# Mutating an antibody Fv against a Chloroflexota GYD domain protein

The target was a GYD domain-containing protein from Chloroflexota.

Target sequence: MKHMAILTHGPETCAAAIAEIGDKANSALAQLEVGSEKNGVTIEGFWVDPPGHQFYLLADAPNAHAVSQLTVELQLFHWNTVDIHAVITVEEARSLIAH

Starting Fv, numbered sequentially along each chain: VH: EVQLQESGPSLVKPSQTLSLTCSVTGDTRTHLLWSWIRKFPGNKLEYMGYIDFLGSTGYHPSLKSRISITRDTSKNQYYLQLNSVTTEDTATYYCASGSGSVWGAGTTVTVSS VL: DIVLTQSPATLSVTPGDSVSLSCRASQSVSDYLHWYQQKSHESPRLLIKYADELASGIPSRFSGSGSGTDFTLSINSVETEDFGMYFCQQLYTPISTFGGGTKLEIK

The two are predicted to dock like this:
């Protein structure tokens, strides 16, 4: 099932402004394959919005807890609020509301 | 299924640059990071460094001054450069997936006059 | 650097014996520890993922245990095809490290 995870931080905990947080962000990227495999997660997209202080992660996972656990093991949970939405494609949505 | 294959010279002279290519074929959607690893005579393995899906790299501290890992995403190829080689760089060089699930066959490089 | 110390360096056994190989980390690596087999003229083969998870296609006579700093690879009833080198790898840090290896050889 597809999940859109929205990770939000403040200007005071931003990777671009604080070297320690930047190191955590780089470490998370380097561990993303290992962490995603361990948690049964497939990364389908990853985007950043620097002015908005947000990351967007599109993941295929068995449930939202798998995505949440990934963010904990990558140490993203410690400096971001994590918001996880189960999502479907427009094609799938049309199938649900057809007739 | 993913396959990795290393290519490059088998003999390099001291002080020259060692250049290797890792060619990746198959379905790479679950692979976000590629690594270079070498095995010395005497069966010691050394993790040299990685390149991730954004092009960011990380290197073993002992190699940091002379190693470079780059990529060409259009060819699905990953490159290792090691500058100023010595006989101590004689090894079998592997590329591997970040999780270690897939390894290339390896290429043996001898550094000798 | 996280140092992985494997013991014994060499283990001589007869087919049918059960054996255990040790990997000790200089600091905790949680369960981010892989085990590999490497036979002569071959690439490393992933046996155990994350300390205790059997990799795809690996016989059930192989098993792993441990967490933190002390890890064990067990082979129940060694077969002739099992002789070769065994390595542990920690993946806890972005720059991973390998153990020095254990050679499993026929007695």
């Amino acid at each position: 099932m597809k999940h859109m995870a929205i990770l939000t931080h403040g200007p005071e905990t931003c990777a671009a402004a604080i070297a320690e947080i930047g190191d955590k962000a780089n470490s998370a990227l380097a561990q993303l394959e290992v962490g995603s495999e361990k948690n049964g997660v497939t990364i389908e997209g990853f985007w950043v919005d620097p002015p908005g202080h947000q990351f967007y992660l599109l993941a295929d996972a068995p449930n939202a807890h798998a995505v949440s656990q990934l963010t904990v093991e990558l140490q993203l949970f410690h400096w971001n609020t994590v918001d996880i939405h189960a999502v479907i494609t427009v094609e799938e949505a049309r199938s649900l509301i057809a007739h | 299924e993913v396959q990795l294959q290393e290519s490059g010279p088998s003999l390099v002279k001291p002080s020259q640059t060692l250049s290797l290519t890792c060619s990746v074929t198959g379905d790479t959607r679950t692979h976000l990071l590629w690594s270079w690893i070498r095995k010395f005579p005497g069966n010691k393995l050394e993790y040299m460094g990685y390149i991730d899906f954004l092009g960011s790299t990380g290197y073993h501290p002992s190699l940091k001054s002379r190693i470079s890992i780059t990529r060409d995403t259009s060819k699905n190829q990953y490159y290792l450069q090691l500058n100023s080689v010595t006989t101590e760089d004689t090894a079998t060089y592997y590329c591997a997936s970040g999780s270690g699930s897939v390894w290339g066959a390896g290429t043996t490089v001898t550094v000798s006059s | 650097d996280i140092v992985l110390t494997q013991s014994p360096a060499t283990l001589s056994v007869t087919p049918g014996d059960s054996v255990s190989l040790s990997c000790r980390a200089s600091q905790s690596v949680s369960d981010y520890l892989h085990w590999y087999q490497q036979k002569s003229h071959e690439s490393p083969r992933l046996l155990i993922k994350y300390a205790d998870e059997l990799a795809s296609g690996i016989p059930s006579r192989f098993s792993g245990s441990g967490s933190g700093t002390d890890f064990t690879l067990s082979i129940n009833s060694v077969e002739t095809e099992d002789f070769g080198m065994y390595f542990c790898q920690q993946l806890y840090t972005p720059i991973s490290t390998f153990g020095g290896g254990t050679k499993l050889e026929i007695k």

All structures and binding changes described here were predicted, not measured.

## Heavy-chain Thr30 to Gly

Carrying heavy-chain Thr30 to Gly, the candidate was predicted to bind about as well as the reference, the best design so far and here the starting Fv. In CDR-H1, threonine had only grazed target Glu33 and Thr42, and glycine still grazed Glu33. The side chain apparently contributed little, and the reference was kept.

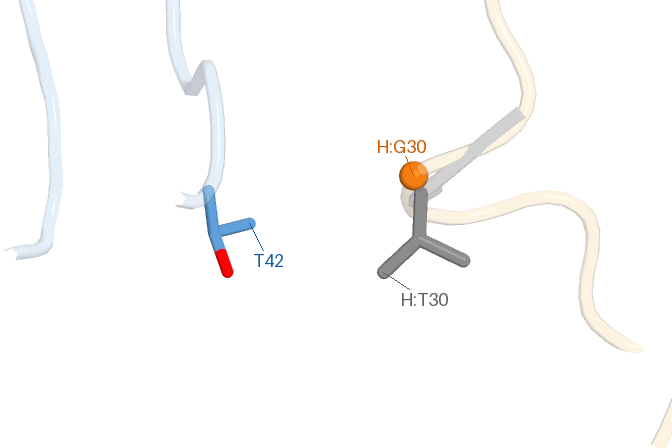
Heavy-chain Thr30 to Gly near target Thr42, with the old side chain gray, the new one orange and target residues blue. The close-ups each come from a single predicted structure, whose polar contacts are dashed; only those that persist from model to model count as bonds in the text.

## Light-chain Leu91 to Asn

Light-chain Leu91 to Asn gave a large loss in predicted affinity. The CDR-L3 leucine had hydrogen-bonded through its backbone to target Gln31, but the candidate could not be placed reliably on the target. Asparagine has the same backbone, so the likelier problem was a polar amide replacing a nonpolar side chain. Leu91 stayed.

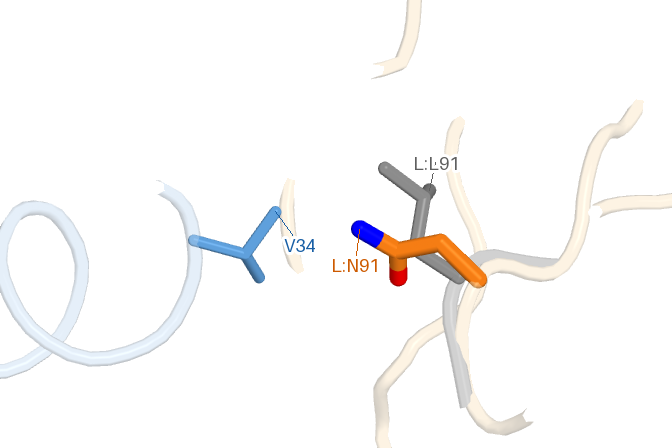
Light-chain Leu91 to Asn, laid onto the reference pose, with target Val34.

## Heavy-chain Thr30 to Gly and Leu32 to Phe

In the modelled complex, heavy-chain Thr30 to Gly with Leu32 to Phe enhanced affinity and became the reference. Like leucine, the CDR-H1 phenylalanine packed against target Leu32, Glu33 and Ile43 and made a backbone hydrogen bond to Glu33. Heavy-chain His31 gained packing against target Glu33, while heavy-chain Phe53 left target Phe46 and light-chain Lys49 lost its salt bridge to target Glu37.

Gly30 alone had been neutral, which pointed to Phe32, at least alongside that glycine. Its broader ring may have covered the largely hydrophobic patch better.

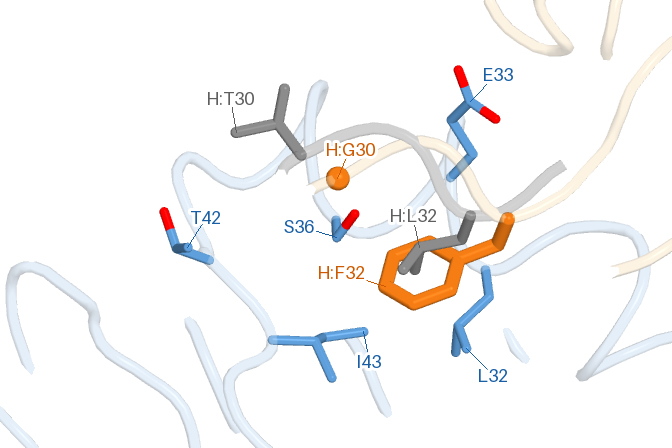
Heavy-chain Leu32 to Phe and Thr30 to Gly, with target Leu32, Glu33, Ser36, Thr42 and Ile43.

## Light-chain Pro94 to Gly

The predicted affinity of light-chain Pro94 to Gly came out behind the reference. The CDR-L3 proline had rested against target Ser27, Ala30 and Gln31, whereas glycine only brushed Ala30. Removing the ring took away packing surface and probably loosened the loop, so proline was retained.

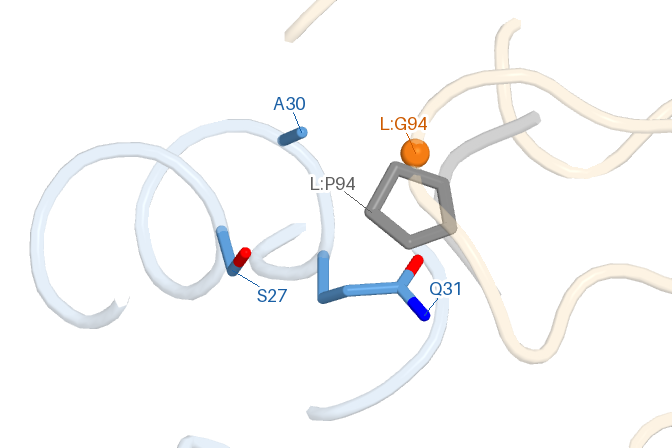
Light-chain Pro94 to Gly, with target Ser27, Ala30 and Gln31.

## Heavy-chain Phe32 to Ile and light-chain Tyr32 to Glu

Heavy-chain Phe32 to Ile with light-chain Tyr32 to Glu was predicted to make a much looser binder and was dropped. No dependable pose emerged. The phenylalanine had covered target Leu32, Glu33 and Ile43, and the CDR-L1 tyrosine had lain against target Val34 and Lys38 while hydrogen-bonding to Glu73. Both rings went at once, and the new glutamate could have repelled target Glu73, but the mutations' effects could not be separated.

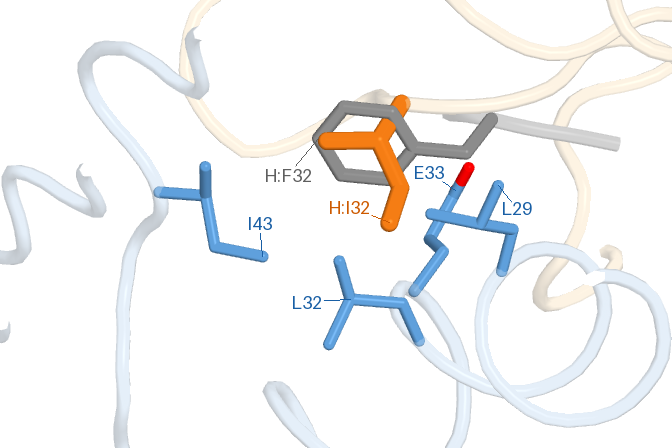
Heavy-chain Phe32 to Ile, with target Leu29, Leu32, Glu33 and Ile43.

## Heavy-chain Ser99 to Tyr and light-chain Asp31 to Gln

With heavy-chain Ser99 to Tyr and light-chain Asp31 to Gln, predicted binding went down sharply, and the reference stood. The CDR-H3 serine had nestled against target Glu33 with a backbone hydrogen bond, and the CDR-L1 aspartate had formed a salt bridge with target Lys38. The candidate's placement was uncertain. Tyrosine may have been too bulky, although the pairing left the cause open.

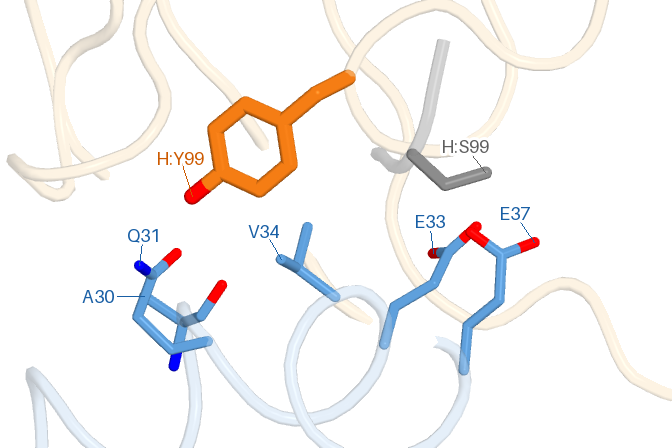
Heavy-chain Ser99 to Tyr, laid onto the reference pose, with target Ala30, Gln31, Glu33, Val34 and Glu37.

## Light-chain Glu53 to Arg

Carrying light-chain Glu53 to Arg, the candidate improved in predicted binding and became the reference. The CDR-L2 glutamate had made no lasting contact. Arginine packed against target Lys38 and hydrogen-bonded to its backbone, and light-chain Lys49 regained its salt bridge to target Glu37. A long hydrogen-bond donor plausibly suited this helix end, and reversing the charge may have eased repulsion from target Glu37.

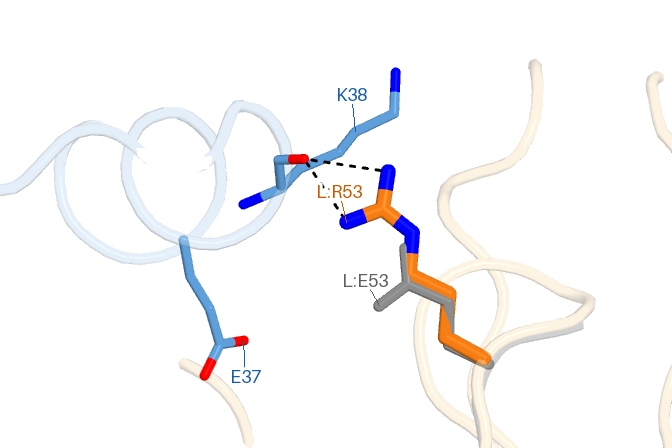
Light-chain Glu53 to Arg, with target Glu37 and Lys38.

## Light-chain Asp31 to Gly

Light-chain Asp31 to Gly brought a gain in predicted affinity and was carried forward. Aspartate had packed against target Lys38 and formed a salt bridge with it, while glycine hardly reached it. Light-chain Tyr32 gained packing against target Gly35, and heavy-chain Gly98 lost its backbone hydrogen bond to target Glu33.

These contacts did not readily explain the gain. Exposed salt bridges can be worth little, and glycine perhaps let the neighbouring tyrosine settle closer.

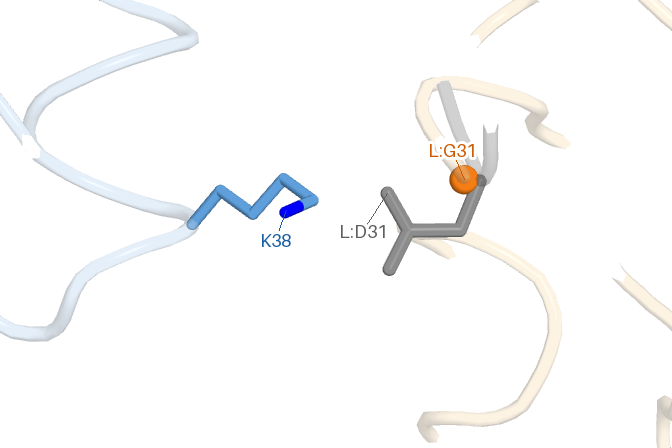
Light-chain Asp31 to Gly, with target Lys38.

## Light-chain Arg53 to Phe

In the modelled complex, light-chain Arg53 to Phe reduced affinity. The packing against target Lys38 and the hydrogen bond to its backbone both disappeared, and phenylalanine found no stable partner. Neither it nor the original glutamate offered a charged donor, suggesting that bulk alone was not enough here. Arg53 remained.

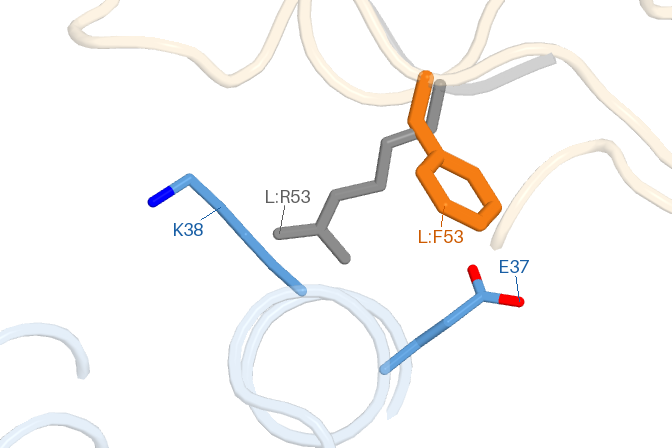
Light-chain Arg53 to Phe, with target Glu37 and Lys38.

## Heavy-chain Leu33 to Phe

The predicted affinity of heavy-chain Leu33 to Phe came out far behind the reference. Phenylalanine kept the CDR-H1 leucine's packing against target Ala30 and added packing against Glu33, but the backbone hydrogen bond to Glu33 was lost. Light-chain Leu91 also lost its packing with target Val34, as did light-chain Pro94 with target Gln31. The larger ring probably wedged the helix away from both chains, and leucine was kept.

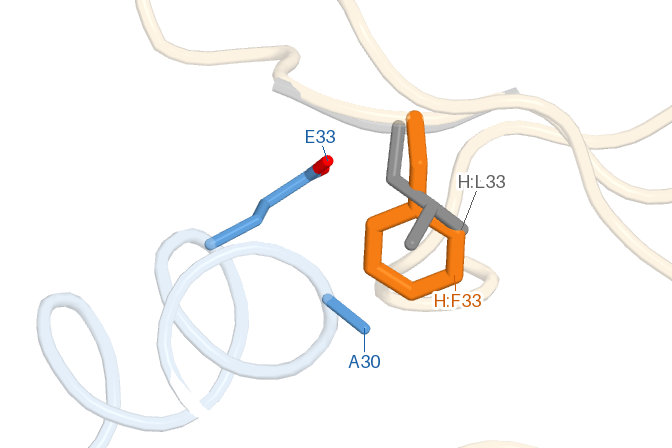
Heavy-chain Leu33 to Phe, with target Ala30 and Glu33.

## Heavy-chain Ser99 to Ile and light-chain Arg53 to Ser

Heavy-chain Ser99 to Ile with light-chain Arg53 to Ser likely made a far looser binder, with no reliable modelled pose, and was set aside. The mutations replaced residues that had hydrogen-bonded to target Glu33 and Lys38, respectively. Isoleucine may have crowded Glu33, as suspected for tyrosine, and serine lacked arginine's reach. Neither was tested alone.

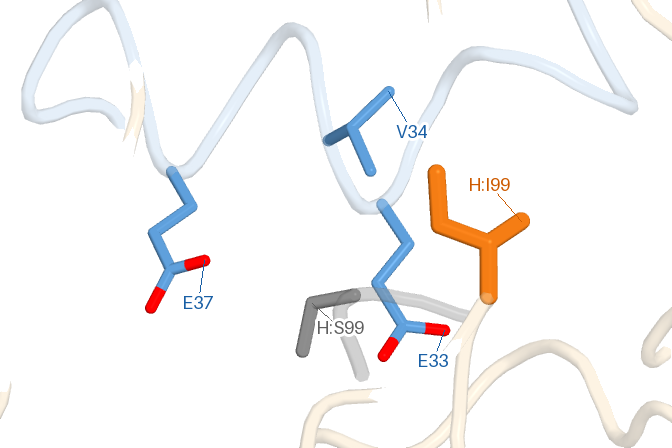
Heavy-chain Ser99 to Ile, laid onto the reference pose, with target Glu33, Val34 and Glu37.

## Light-chain Tyr92 to His

With light-chain Tyr92 to His, predicted binding stayed roughly put, as did the reference. Both CDR-L3 residues hydrogen-bonded to target Gln31 through their backbone, which likely explained why the smaller ring was tolerated.

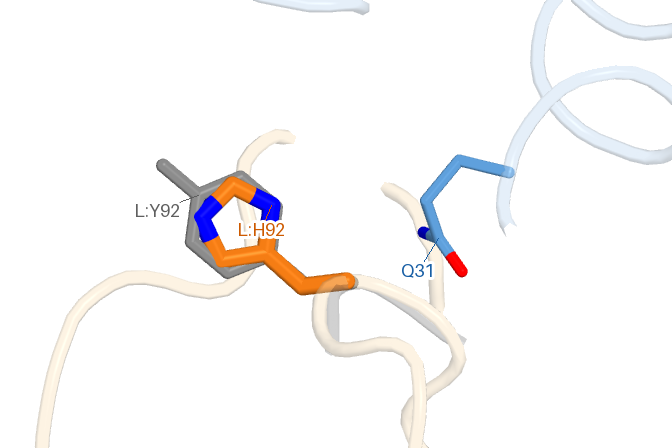
Light-chain Tyr92 to His, with target Gln31.

## Heavy-chain Gly30 to Met

Carrying heavy-chain Gly30 to Met, the candidate was essentially unchanged in predicted binding, and the mutation was not adopted. Glycine had only skimmed target Glu33, whereas methionine packed against target Thr42. This contact at the interface's edge may have barely repaid the cost of ordering a flexible side chain.

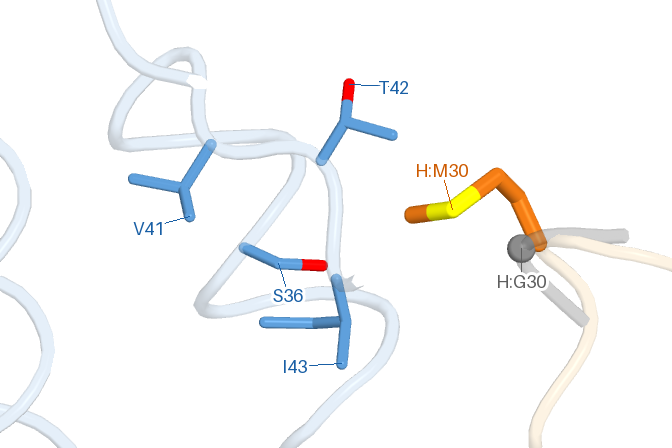
Heavy-chain Gly30 to Met, with target Ser36, Val41, Thr42 and Ile43.

## Light-chain Leu91 to Ile

Light-chain Leu91 to Ile produced a loss in predicted affinity and was discarded. Isoleucine preserved the backbone hydrogen bond to target Gln31 and the packing against Val34, but light-chain Tyr32 lost its packing against target Gly35. Branching nearer the backbone may have nudged that tyrosine. Together with the larger loss for asparagine, this suggested that both leucine's shape and its nonpolar character mattered.

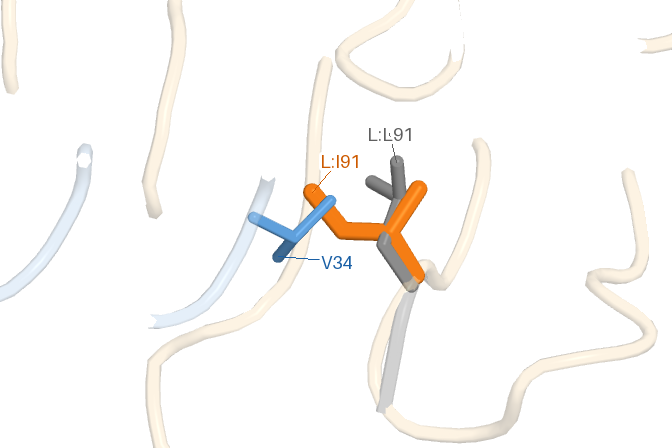
Light-chain Leu91 to Ile, with target Val34.

## Heavy-chain Phe32 to Trp and light-chain Tyr32 to Arg

In the modelled complex, heavy-chain Phe32 to Trp with light-chain Tyr32 to Arg greatly reduced affinity and was not kept. The pose became unreliable. Tryptophan may have overfilled the site beside target Leu32 and Ile43, while arginine may have been a poor substitute for a flat ring spanning target Val34, Gly35, Lys38 and Glu73. Either mutation, or both, could have been responsible.

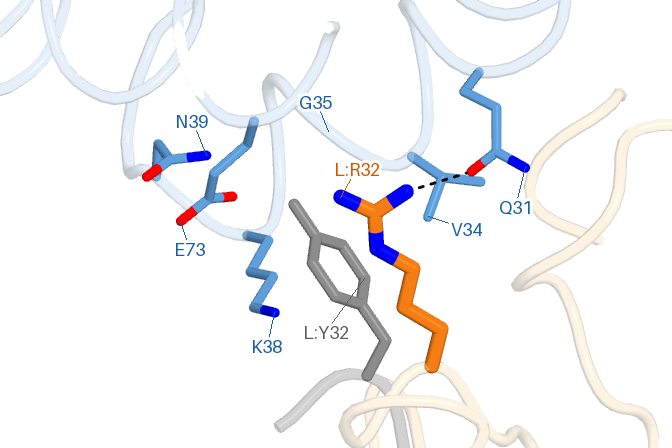
Light-chain Tyr32 to Arg, with target Gln31, Val34, Gly35, Lys38, Asn39 and Glu73.

## Heavy-chain Gly30 to Leu and Leu54 to Ser

The predicted affinity of heavy-chain Gly30 to Leu with Leu54 to Ser came out ahead, making this candidate the reference. The new leucine lightly touched target Thr42 as well as Glu33, and the CDR-H2 serine, like the residue it replaced, only grazed target Leu29. Such faint contacts did not explain the gain, and neither mutation could be credited alone.

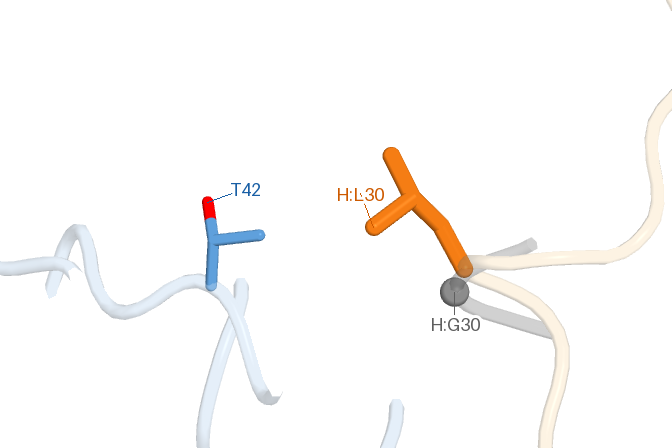
Heavy-chain Gly30 to Leu, with target Thr42.

## Heavy-chain Gly98 to Trp

Heavy-chain Gly98 to Trp was expected to make a much looser binder and was dropped. The CDR-H3 glycine had sat just within reach of target Glu33 and Val34, and the candidate had no trustworthy pose. There was probably no room for an indole ring, or the loop needed glycine's backbone freedom.

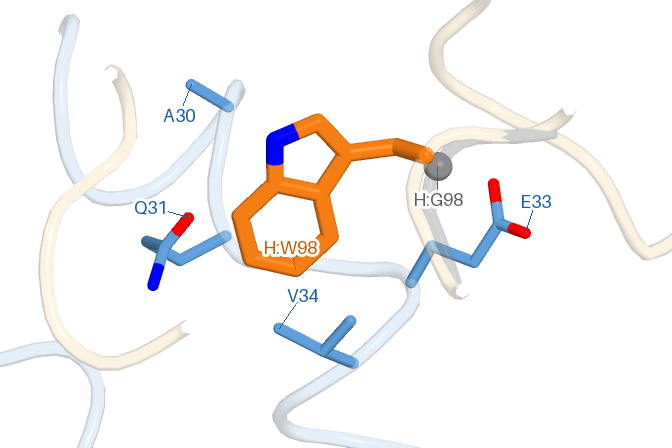
Heavy-chain Gly98 to Trp, laid onto the reference pose, with target Ala30, Gln31, Glu33 and Val34.

## The final design and what the target wanted

The best design carried heavy-chain Thr30 to Leu, Leu32 to Phe and Leu54 to Ser, with light-chain Asp31 to Gly and Glu53 to Arg. It was predicted to bind far better than the start, through a confidently modelled interface.

Final Fv: VH: EVQLQESGPSLVKPSQTLSLTCSVTGDTRLHFLWSWIRKFPGNKLEYMGYIDFSGSTGYHPSLKSRISITRDTSKNQYYLQLNSVTTEDTATYYCASGSGSVWGAGTTVTVSS VL: DIVLTQSPATLSVTPGDSVSLSCRASQSVSGYLHWYQQKSHESPRLLIKYADRLASGIPSRFSGSGSGTDFTLSINSVETEDFGMYFCQQLYTPISTFGGGTKLEIK

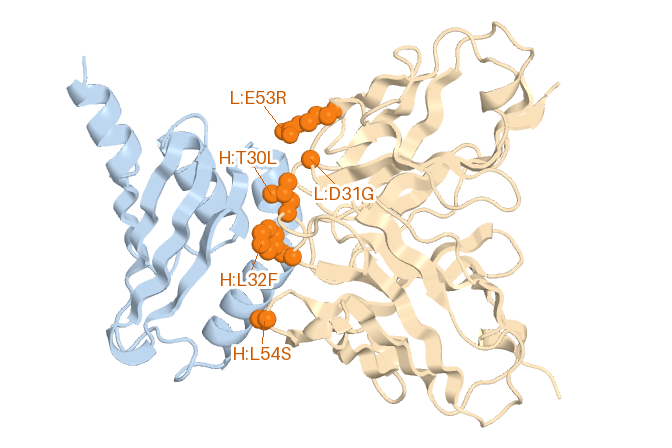
The final complex, with the target pale blue, the binder pale orange and side chains differing from the start as orange spheres.

The predictions favored a close fit along the target helix from Ser27 to Lys38. Target Glu33 was central, hydrogen-bonded by heavy-chain His31 and the backbones of heavy-chain Phe32, Leu33 and Ser99. On the heavy chain, the models preferred phenylalanine at 32 against target Leu32 and Ile43, leucine at 33 against target Ala30, and glycine at 98. Heavy-chain Tyr50 and Phe53 added aromatic packing but were never varied.

On the light chain, the predictions favored leucine at 91 against target Val34, proline at 94 against target Ser27, Ala30 and Gln31, glycine at 31, and arginine at 53 reaching the backbone of target Lys38. Light-chain Tyr32 and Tyr50 covered target Val34 and Lys38, and light-chain Lys49 paired with target Glu37. Heavy-chain 30 and light-chain 92 tolerated the single mutations tried.

The predictions disfavored large rings at heavy-chain 33 and 98, a polar or β-branched residue at light-chain 91, and losing light-chain Arg53 or Pro94. Enlarging heavy-chain Ser99 or replacing the rings at position 32 of both chains also looked risky, although that evidence came only from paired mutations.